Reshaping a minibinder against a MaoC-like domain-containing protein

A phenylalanine, set in a loop between a proline and a glycine, marked the site that a 74-residue minibinder covered on its target, a MaoC-like domain-containing protein.

The target sequence was: MAHVRVFASVEELRAAVGEDLGPSPWLPVEQKRVDLFAEATGDHQWIHVDPEKAARGPFGGTIAHGYLTLSLIPALMPELMRVEGVRMGVNYGVNKVRFPAPVPVGSHLRASARISEVTEVDGGVQLVTQVTIEREGGTKPVCVAETVARFYL

The binder started as: SAQQNRRLELMSDLMHEMFDEAEEEGLSEDEFRELAAEYYYKDGNSEFFQSLGVSEDEFVDWMAEQYFEMPSVF

The predicted pose of the binder on its target:
């Protein structure tokens, strides 16, 4: 289902400040993905990668890394919005990020977003976006992040 | 399940609250373990944890491990 918000110009981006985007489709977070992230980052803490020990641990099973959840934004964001008419888009950074609740392995996650700021920079625009990731069946977000993207013309 | 969801959210809430208090006061591991034991019994939590088969010692060990032994991540 294509509910992706497509912006054809900077003027459309500015007009959409405050508009709710999403939610995205659900994305599963399985142990295989978590294990790959552990290998890529070197974070092999048992709460992420040892299902037997974690089953007897504080969460009753393994949980995803907070940074894995943040790192899923590039996979989730294209399901929310797309910017056309630009030469390139750049992941410029993140500002404040919080992880209010854990992500048990086996969860499904989805993102919602709201553009909060569009400003001019040399050769393009900078977008500040408020991103919320929730898990199916949860009552608190699993990630709240302020992302910063630049689009050059 | 509702019970699994309650466990996850309660553990997260307790960790945030205890870790904030421990950081504010600069608690030693012994002092932290005393604090964690207090939280195990706080607000009737012990009845819930006992229903899950979680002893005070297990709870305290888990909290201390998460606070003192887990590396910082970016």
């Amino acid at each position: 289902m294509a509910h992706v918000r497509v912006f054809a110009s900077v003027e459309e981006l500015r007009a959409a400040v405050g508009e709710d985007l999403g939610p995205s489709p659900w994305l599963p977070v399985e142990q295989k993905r978590v294990d790959l992230f552990a290998e890529a980052t070197g974070d092999h803490q048992w709460i992420h990668v040892d299902p037997e020990k974690a089953a007897r641990g504080p969460f009753g099973g393994t949980i995803a890394h907070g940074y894995l959840t943040l790192s899923l934004i590039p996979a989730l964001m294209p399901e929310l919005m797309r910017v056309e008419g630009v030469r390139m888009g750049v992941n410029y950074g993140v500002n404040k990020v919080r992880f209010p609740a854990p992500v048990p392995v086996g969860s499904h996650l989805r993102a919602s977003a709201r553009i909060s700021e569009v400003t001019e920079v040399d050769g393009g625009v900078q977008l500040v976006t408020q991103v919320t990731i929730e898990r199916e069946g949860g009552t608190k977000p699993v990630c709240v992040a302020e992302t910063v993207a630049r689009f050059y013309l | 399940s509702a019970q699994q969801n309650r466990r996850l959210e309660l553990m997260s809430d307790l960790m945030h609250e205890m870790f904030d208090e421990a950081e504010e006061e600069g608690l030693s591991e012994d002092e932290f373990r005393e604090l964690a034991a207090e939280y195990y019994y706080k607000d009737g939590n012990s009845e819930f944890f006992q229903s899950l088969g979680v002893s005070e010692d297990e709870f305290v060990d888990w909290m201390a491990e998460q606070y003192f032994e887990m590396p910082s991540v970016f």

All structures and binding effects described here were computed, not measured, and could be mistaken.

That phenylalanine was the target's F59, and R7, L8, M11 and M15 of the binder's first helix lay against it. The same helix reached target P100, P102 and P104, and a more polar patch formed by R135, T139 and K140. The binder's fourth helix met target W46 and the stretch from R56 to P58, while its tail loop touched target Q45 and Y67. Each trial made one or two swaps in the parent sequence, meaning the best design up to that point, and was compared with it.

The first trial made two swaps in the fourth helix, W to Y at position 62 and E to D at position 65. Binder W62 had rested against target R56, G57 and P58, and E65 had leaned on target W46 and hydrogen-bonded to it. This binder was predicted to bind more weakly than the parent sequence. It could not be placed reliably on the target, so its contacts were unknown. Both swaps kept the general chemistry but reduced the side chain, and either may have left a gap.

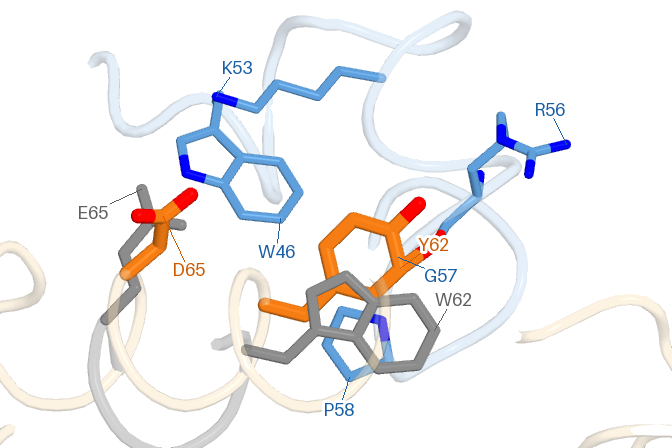
W to Y at position 62 and E to D at position 65, with old side chains gray, new ones orange, and target W46, K53, R56, G57 and P58 blue. Each close-up shows one of several predicted models, with close polar atoms joined by dashes; only those that persist from model to model count as bonds in the text.

The second trial combined R to I at position 7 with P to Q at position 71. Binder R7 had hydrogen-bonded to the backbone of target G57 and P58 while lying against F59; P71, in the tail, had only grazed target Q45. Predicted binding after these swaps was weaker, and no dependable model of the complex emerged. An isoleucine side chain cannot donate hydrogen bonds, which offered one explanation, although the tail swap may also have contributed.

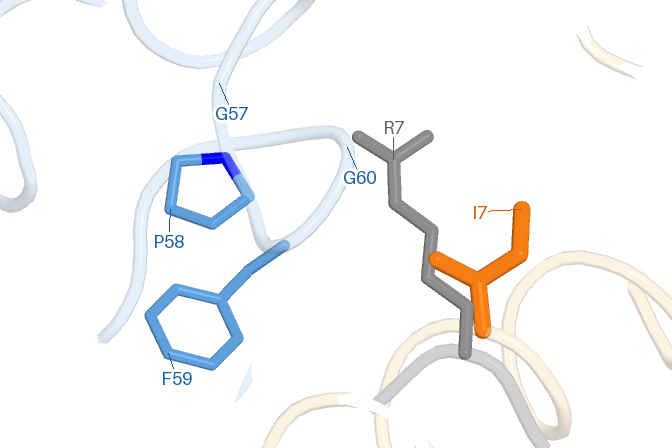
R to I at position 7, beside target G57, P58, F59 and G60.

The third trial changed E to D at position 58, a fourth-helix residue with no lasting target contact. For this variant, binding probably persisted unchanged, according to the prediction. The aspartate also stayed clear of the target and kept the same charge. The swap was not carried forward.

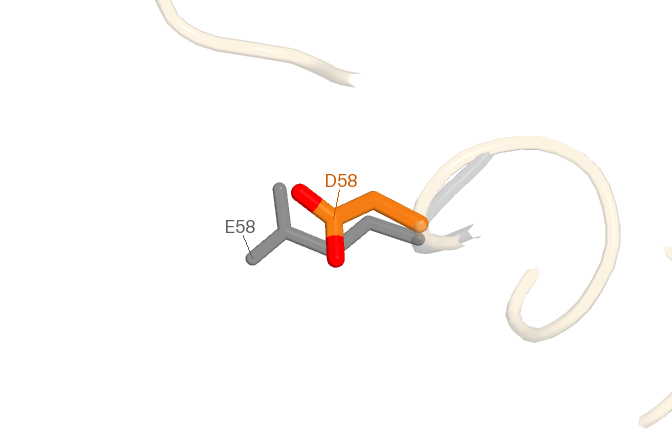
E to D at position 58, with no target residue close enough to draw.

The fourth trial made the same exchange in the second helix, E to D at position 34, where the glutamate had likewise not engaged the target. The variant was expected to bind about as well as the parent sequence, which was retained. D34 gained no contact, so shortening the side chain presumably left the interface alone.

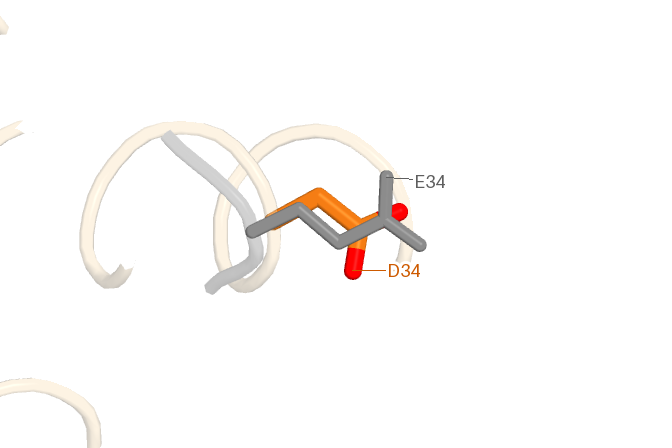
E to D at position 34, with no target residue within drawing range.

The fifth trial swapped M to Q at position 70, in the tail, where methionine had rested on target Q45. The swap was computed to be roughly neutral for binding and was not kept. Glutamine, similar in length but polar, still lay against Q45, suggesting that this contact did not require a hydrophobic side chain. Elsewhere, binder S12 lost its hydrogen bond to the backbone of target P100 at no evident cost.

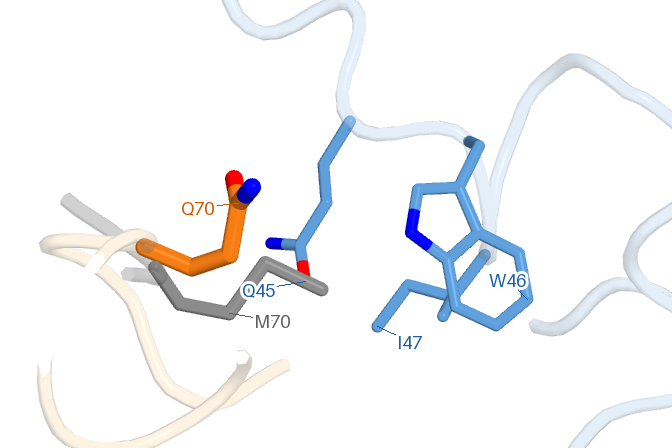
M to Q at position 70, near target Q45, W46 and I47.

The sixth trial paired R to I at position 7 with E to H at position 9, both in the first helix. R7 had held the target's G57 to F59 segment, and E9 had hydrogen-bonded to the side chain and backbone of target T139. Modelled binding went down against the parent sequence, and the binder's placement became uncertain. Polar anchors on separate target loops had been replaced together, so the loss could not be assigned to either.

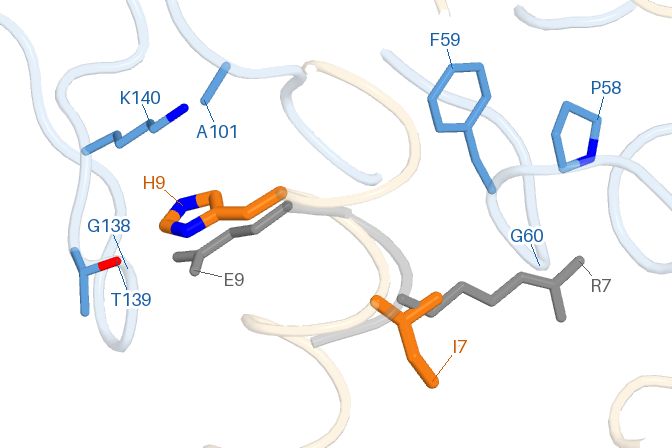
R to I at position 7 and E to H at position 9, with target P58 to G60, A101 and G138 to K140.

The seventh trial evaluated R to V at position 7 alone, replacing the arginine that bonded to target G57 and P58. This binder was predicted to bind more weakly than the parent sequence and had no reliable bound arrangement. Every variant with a branched hydrophobic residue here had now fared worse, which suggested that the target's backbone carbonyls favored a long hydrogen-bond donor.

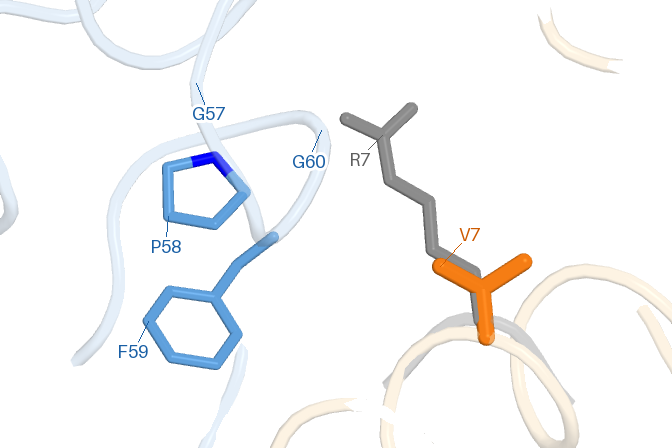
R to V at position 7, facing target G57, P58, F59 and G60.

The eighth trial changed S to A at position 12 and H to Y at position 16, a turn apart on the first helix. S12 had hydrogen-bonded to the backbone of target P100, and H16 had lain against that proline. Predicted binding after the swaps was stronger, and this design became the parent sequence. A12 now touched target P102, while Y16 kept the P100 contact and added a hydrogen bond to the backbone of target F99. Alanine favors helices and suits a nonpolar proline surface, and tyrosine carries a donor farther out than histidine does. Either or both could have supplied the gain.

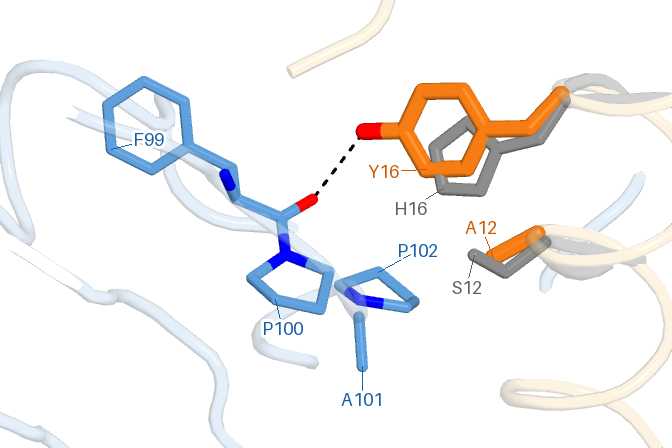
S to A at position 12 and H to Y at position 16, along target F99, P100, A101 and P102.

The ninth trial swapped D to P at position 13, where the binder's aspartate had formed a salt bridge with target K140. For this variant, computed binding deteriorated sharply, and no trustworthy complex was obtained. Proline removed the charge and, lacking a backbone amide hydrogen, probably also distorted the first helix, which carried much of the interface.

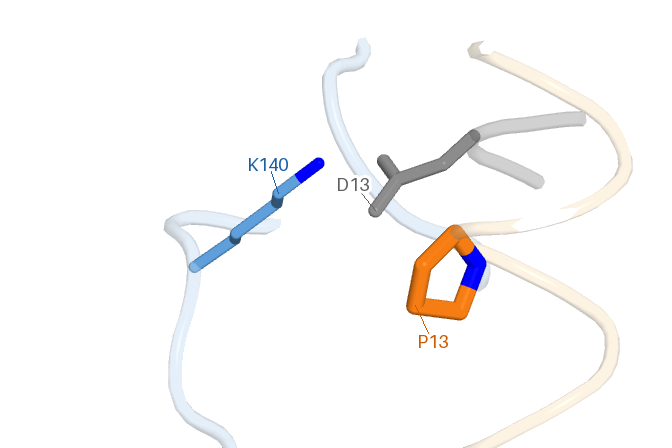
D to P at position 13, opposite target K140.

The tenth trial returned to W to Y at position 62, this time alone, replacing the tryptophan that covered target R56, G57 and P58. The variant was expected to bind less avidly than the parent sequence. Its position on the target was again unresolved. An aromatic ring was apparently not enough, and the broader indole may have been needed to span this loop.

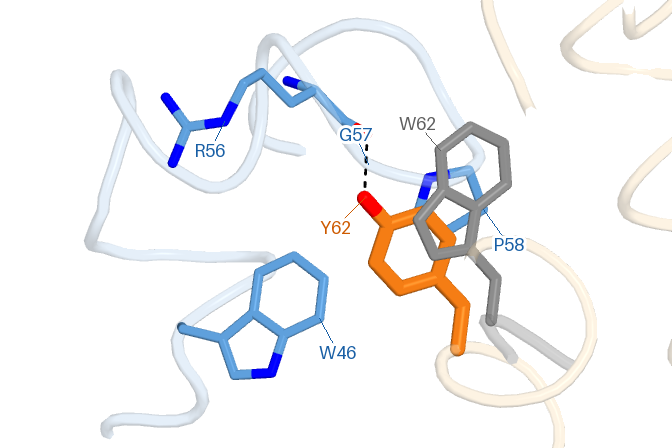
W to Y at position 62, with target W46, R56, G57 and P58.

The eleventh trial changed F to V at position 74, the tip of the tail. In the parent sequence, F74 had nestled against target F59 and I63 and made a backbone-to-backbone hydrogen bond with G66. The swap was predicted to be unfavorable for binding. Valine lost those contacts and touched target F99 instead, suggesting that it was too small to hold the tail in the same place.

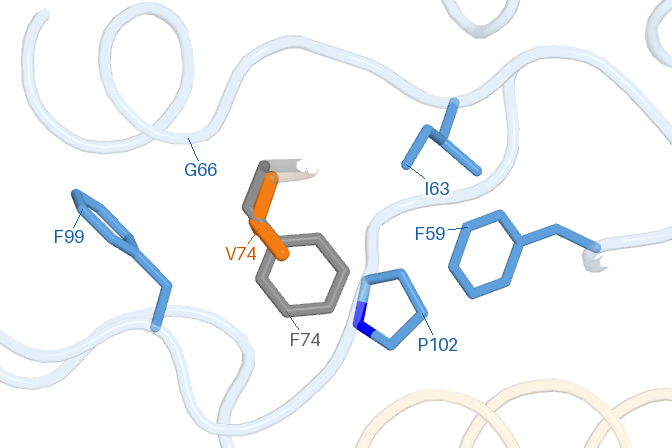
F to V at position 74, among target F59, I63, G66, F99 and P102.

The twelfth trial swapped S to D at position 72, a tail residue that had only brushed target Q45. Modelled binding stayed about flat, and the parent sequence was retained. D72 formed a hydrogen bond to Q45 through its backbone. A new bond need not bring a net gain, perhaps because polar groups must give up water to make it.

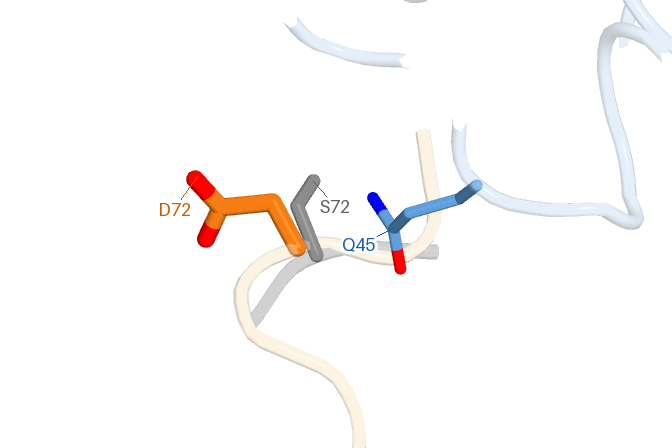
S to D at position 72, next to target Q45.

The thirteenth trial evaluated Y to M at position 16, where tyrosine had lain on target P100 and bonded to the backbone of F99. This binder was computed to bind more weakly than the parent sequence. Methionine preserved the proline contact but lost the hydrogen bond. That pointed to a role for tyrosine's hydroxyl or its rigid ring, though it did not settle what binder A12 had contributed earlier.

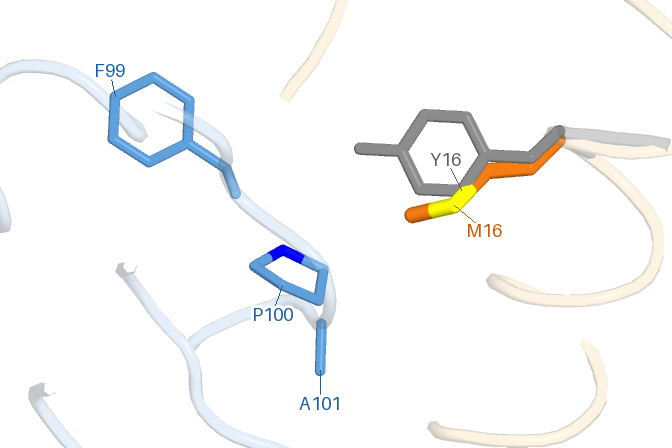
Y to M at position 16, beside target F99, P100 and A101.

The fourteenth trial combined E to K at position 9 with Y to F at position 16. E9 had hydrogen-bonded to target T139, and Y16 to the backbone of target F99. Predicted binding after these swaps was far weaker, with no convincing placement of the binder. Lysine would have brought positive charge near target R135 and K140, while phenylalanine lacked the bonding hydroxyl. Both were plausible causes, and their shares could not be separated.

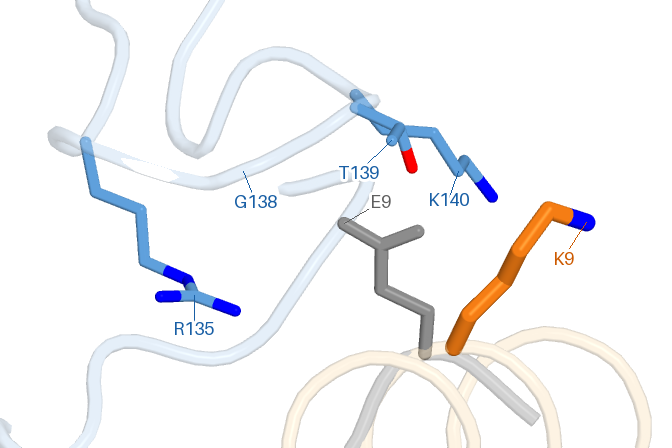
E to K at position 9, near target R135, G138, T139 and K140.

The fifteenth trial changed L to V at position 8, where the first-helix leucine had sat among target F59, P102 and P104. For this variant, binding probably improved, according to the prediction, and it became the parent sequence. Valine touched the same residues, but its neighbors gained contacts: binder N5 hydrogen-bonded to the backbone of target G137, R7 regained contact with target F59, and E9 formed a salt bridge with target R135. The shorter side chain may have let the helix settle closer.

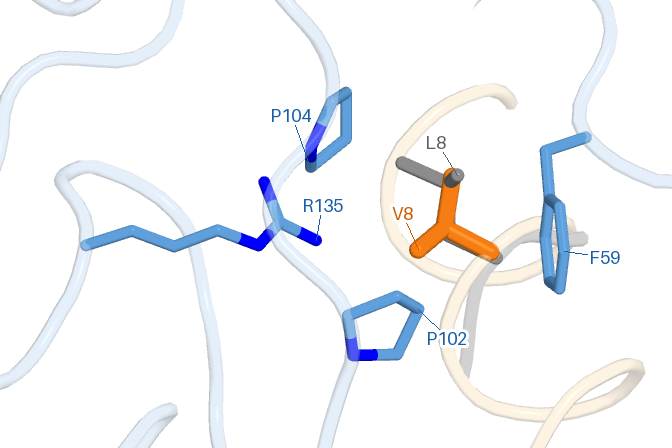
L to V at position 8, with target F59, P102, P104 and R135.

The sixteenth trial paired E to A at position 9 with P to Q at position 71. E9 had been bonded to target R135 and T139, and P71 now rested on target Q45. The variant was expected to bind less avidly than the parent sequence. A9 made no lasting contact. The backbone of Q71 bonded to Q45, but binder S72 lost its own hydrogen bond to that residue. Losing the glutamate seemed a likely cause, although neither position was ever changed alone.

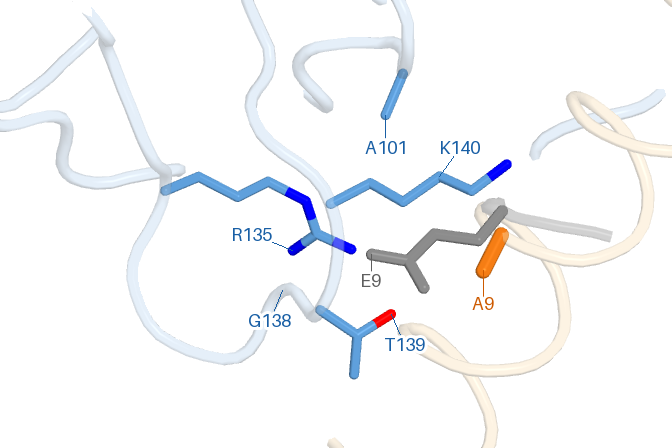
E to A at position 9, with target A101, R135, G138, T139 and K140.

The seventeenth trial swapped Q to L at position 66, in the fourth helix, where glutamine had made only glancing contact with target W46 and I47. The swap was predicted to be highly favorable for binding and was kept. Leucine merely skimmed target I47 and P58, and binder R7 and M15 lost contact with target F59, so the contacts did not explain the gain. Leucine may have steadied the helix or better suited the nonpolar surroundings.

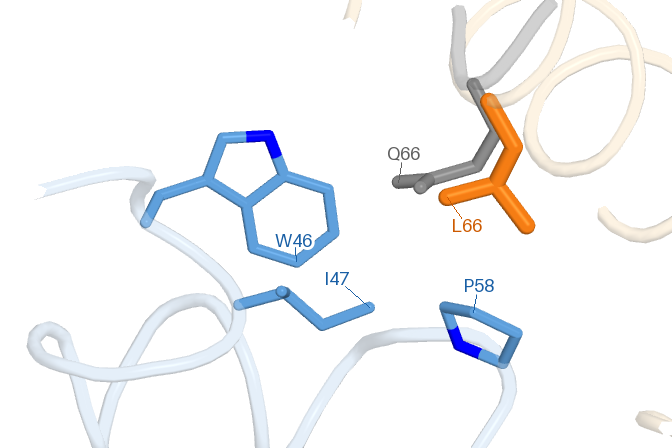
Q to L at position 66, near target W46, I47 and P58.

That design was the best overall, with predicted binding far stronger than at the start. It carried L to V at position 8, S to A at position 12, H to Y at position 16 and Q to L at position 66.

Its sequence was: SAQQNRRVELMADLMYEMFDEAEEEGLSEDEFRELAAEYYYKDGNSEFFQSLGVSEDEFVDWMAELYFEMPSVF

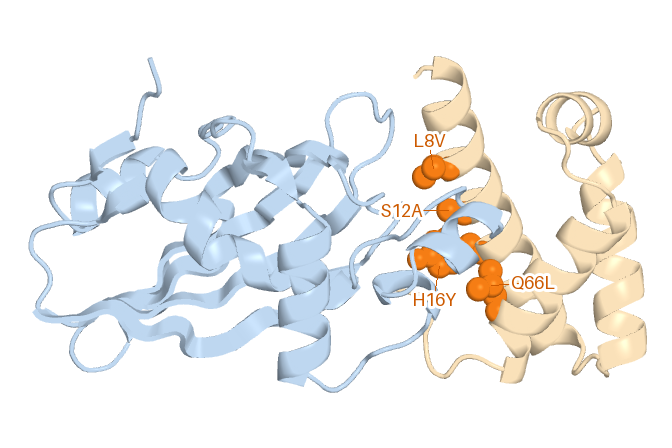
The whole final complex, with the target pale blue, the binder pale orange, and side chains that differ from the start as orange spheres.

The predictions favored a first helix with compact nonpolar residues facing target F59, P102 and P104: valine at position 8 and, less certainly, alanine at 12. Around them, they favored side chains able to bond to the target's backbone, with arginine at 7 reaching G57 and P58 and tyrosine at 16 reaching F99. Acidic residues at binder positions 9 and 13 complemented target R135 and K140. Beyond that helix, the preferred residues were a broad tryptophan at 62, leucine at 66 and phenylalanine at 74, while positions 34, 58, 70 and 72 tolerated the swaps tried.

The predictions argued against proline within the first helix, branched hydrophobic residues at 7, methionine at 16 and smaller side chains at 62 or 74. On the evidence of paired swaps only, they also argued against giving up the glutamate at 9, especially for a positive charge.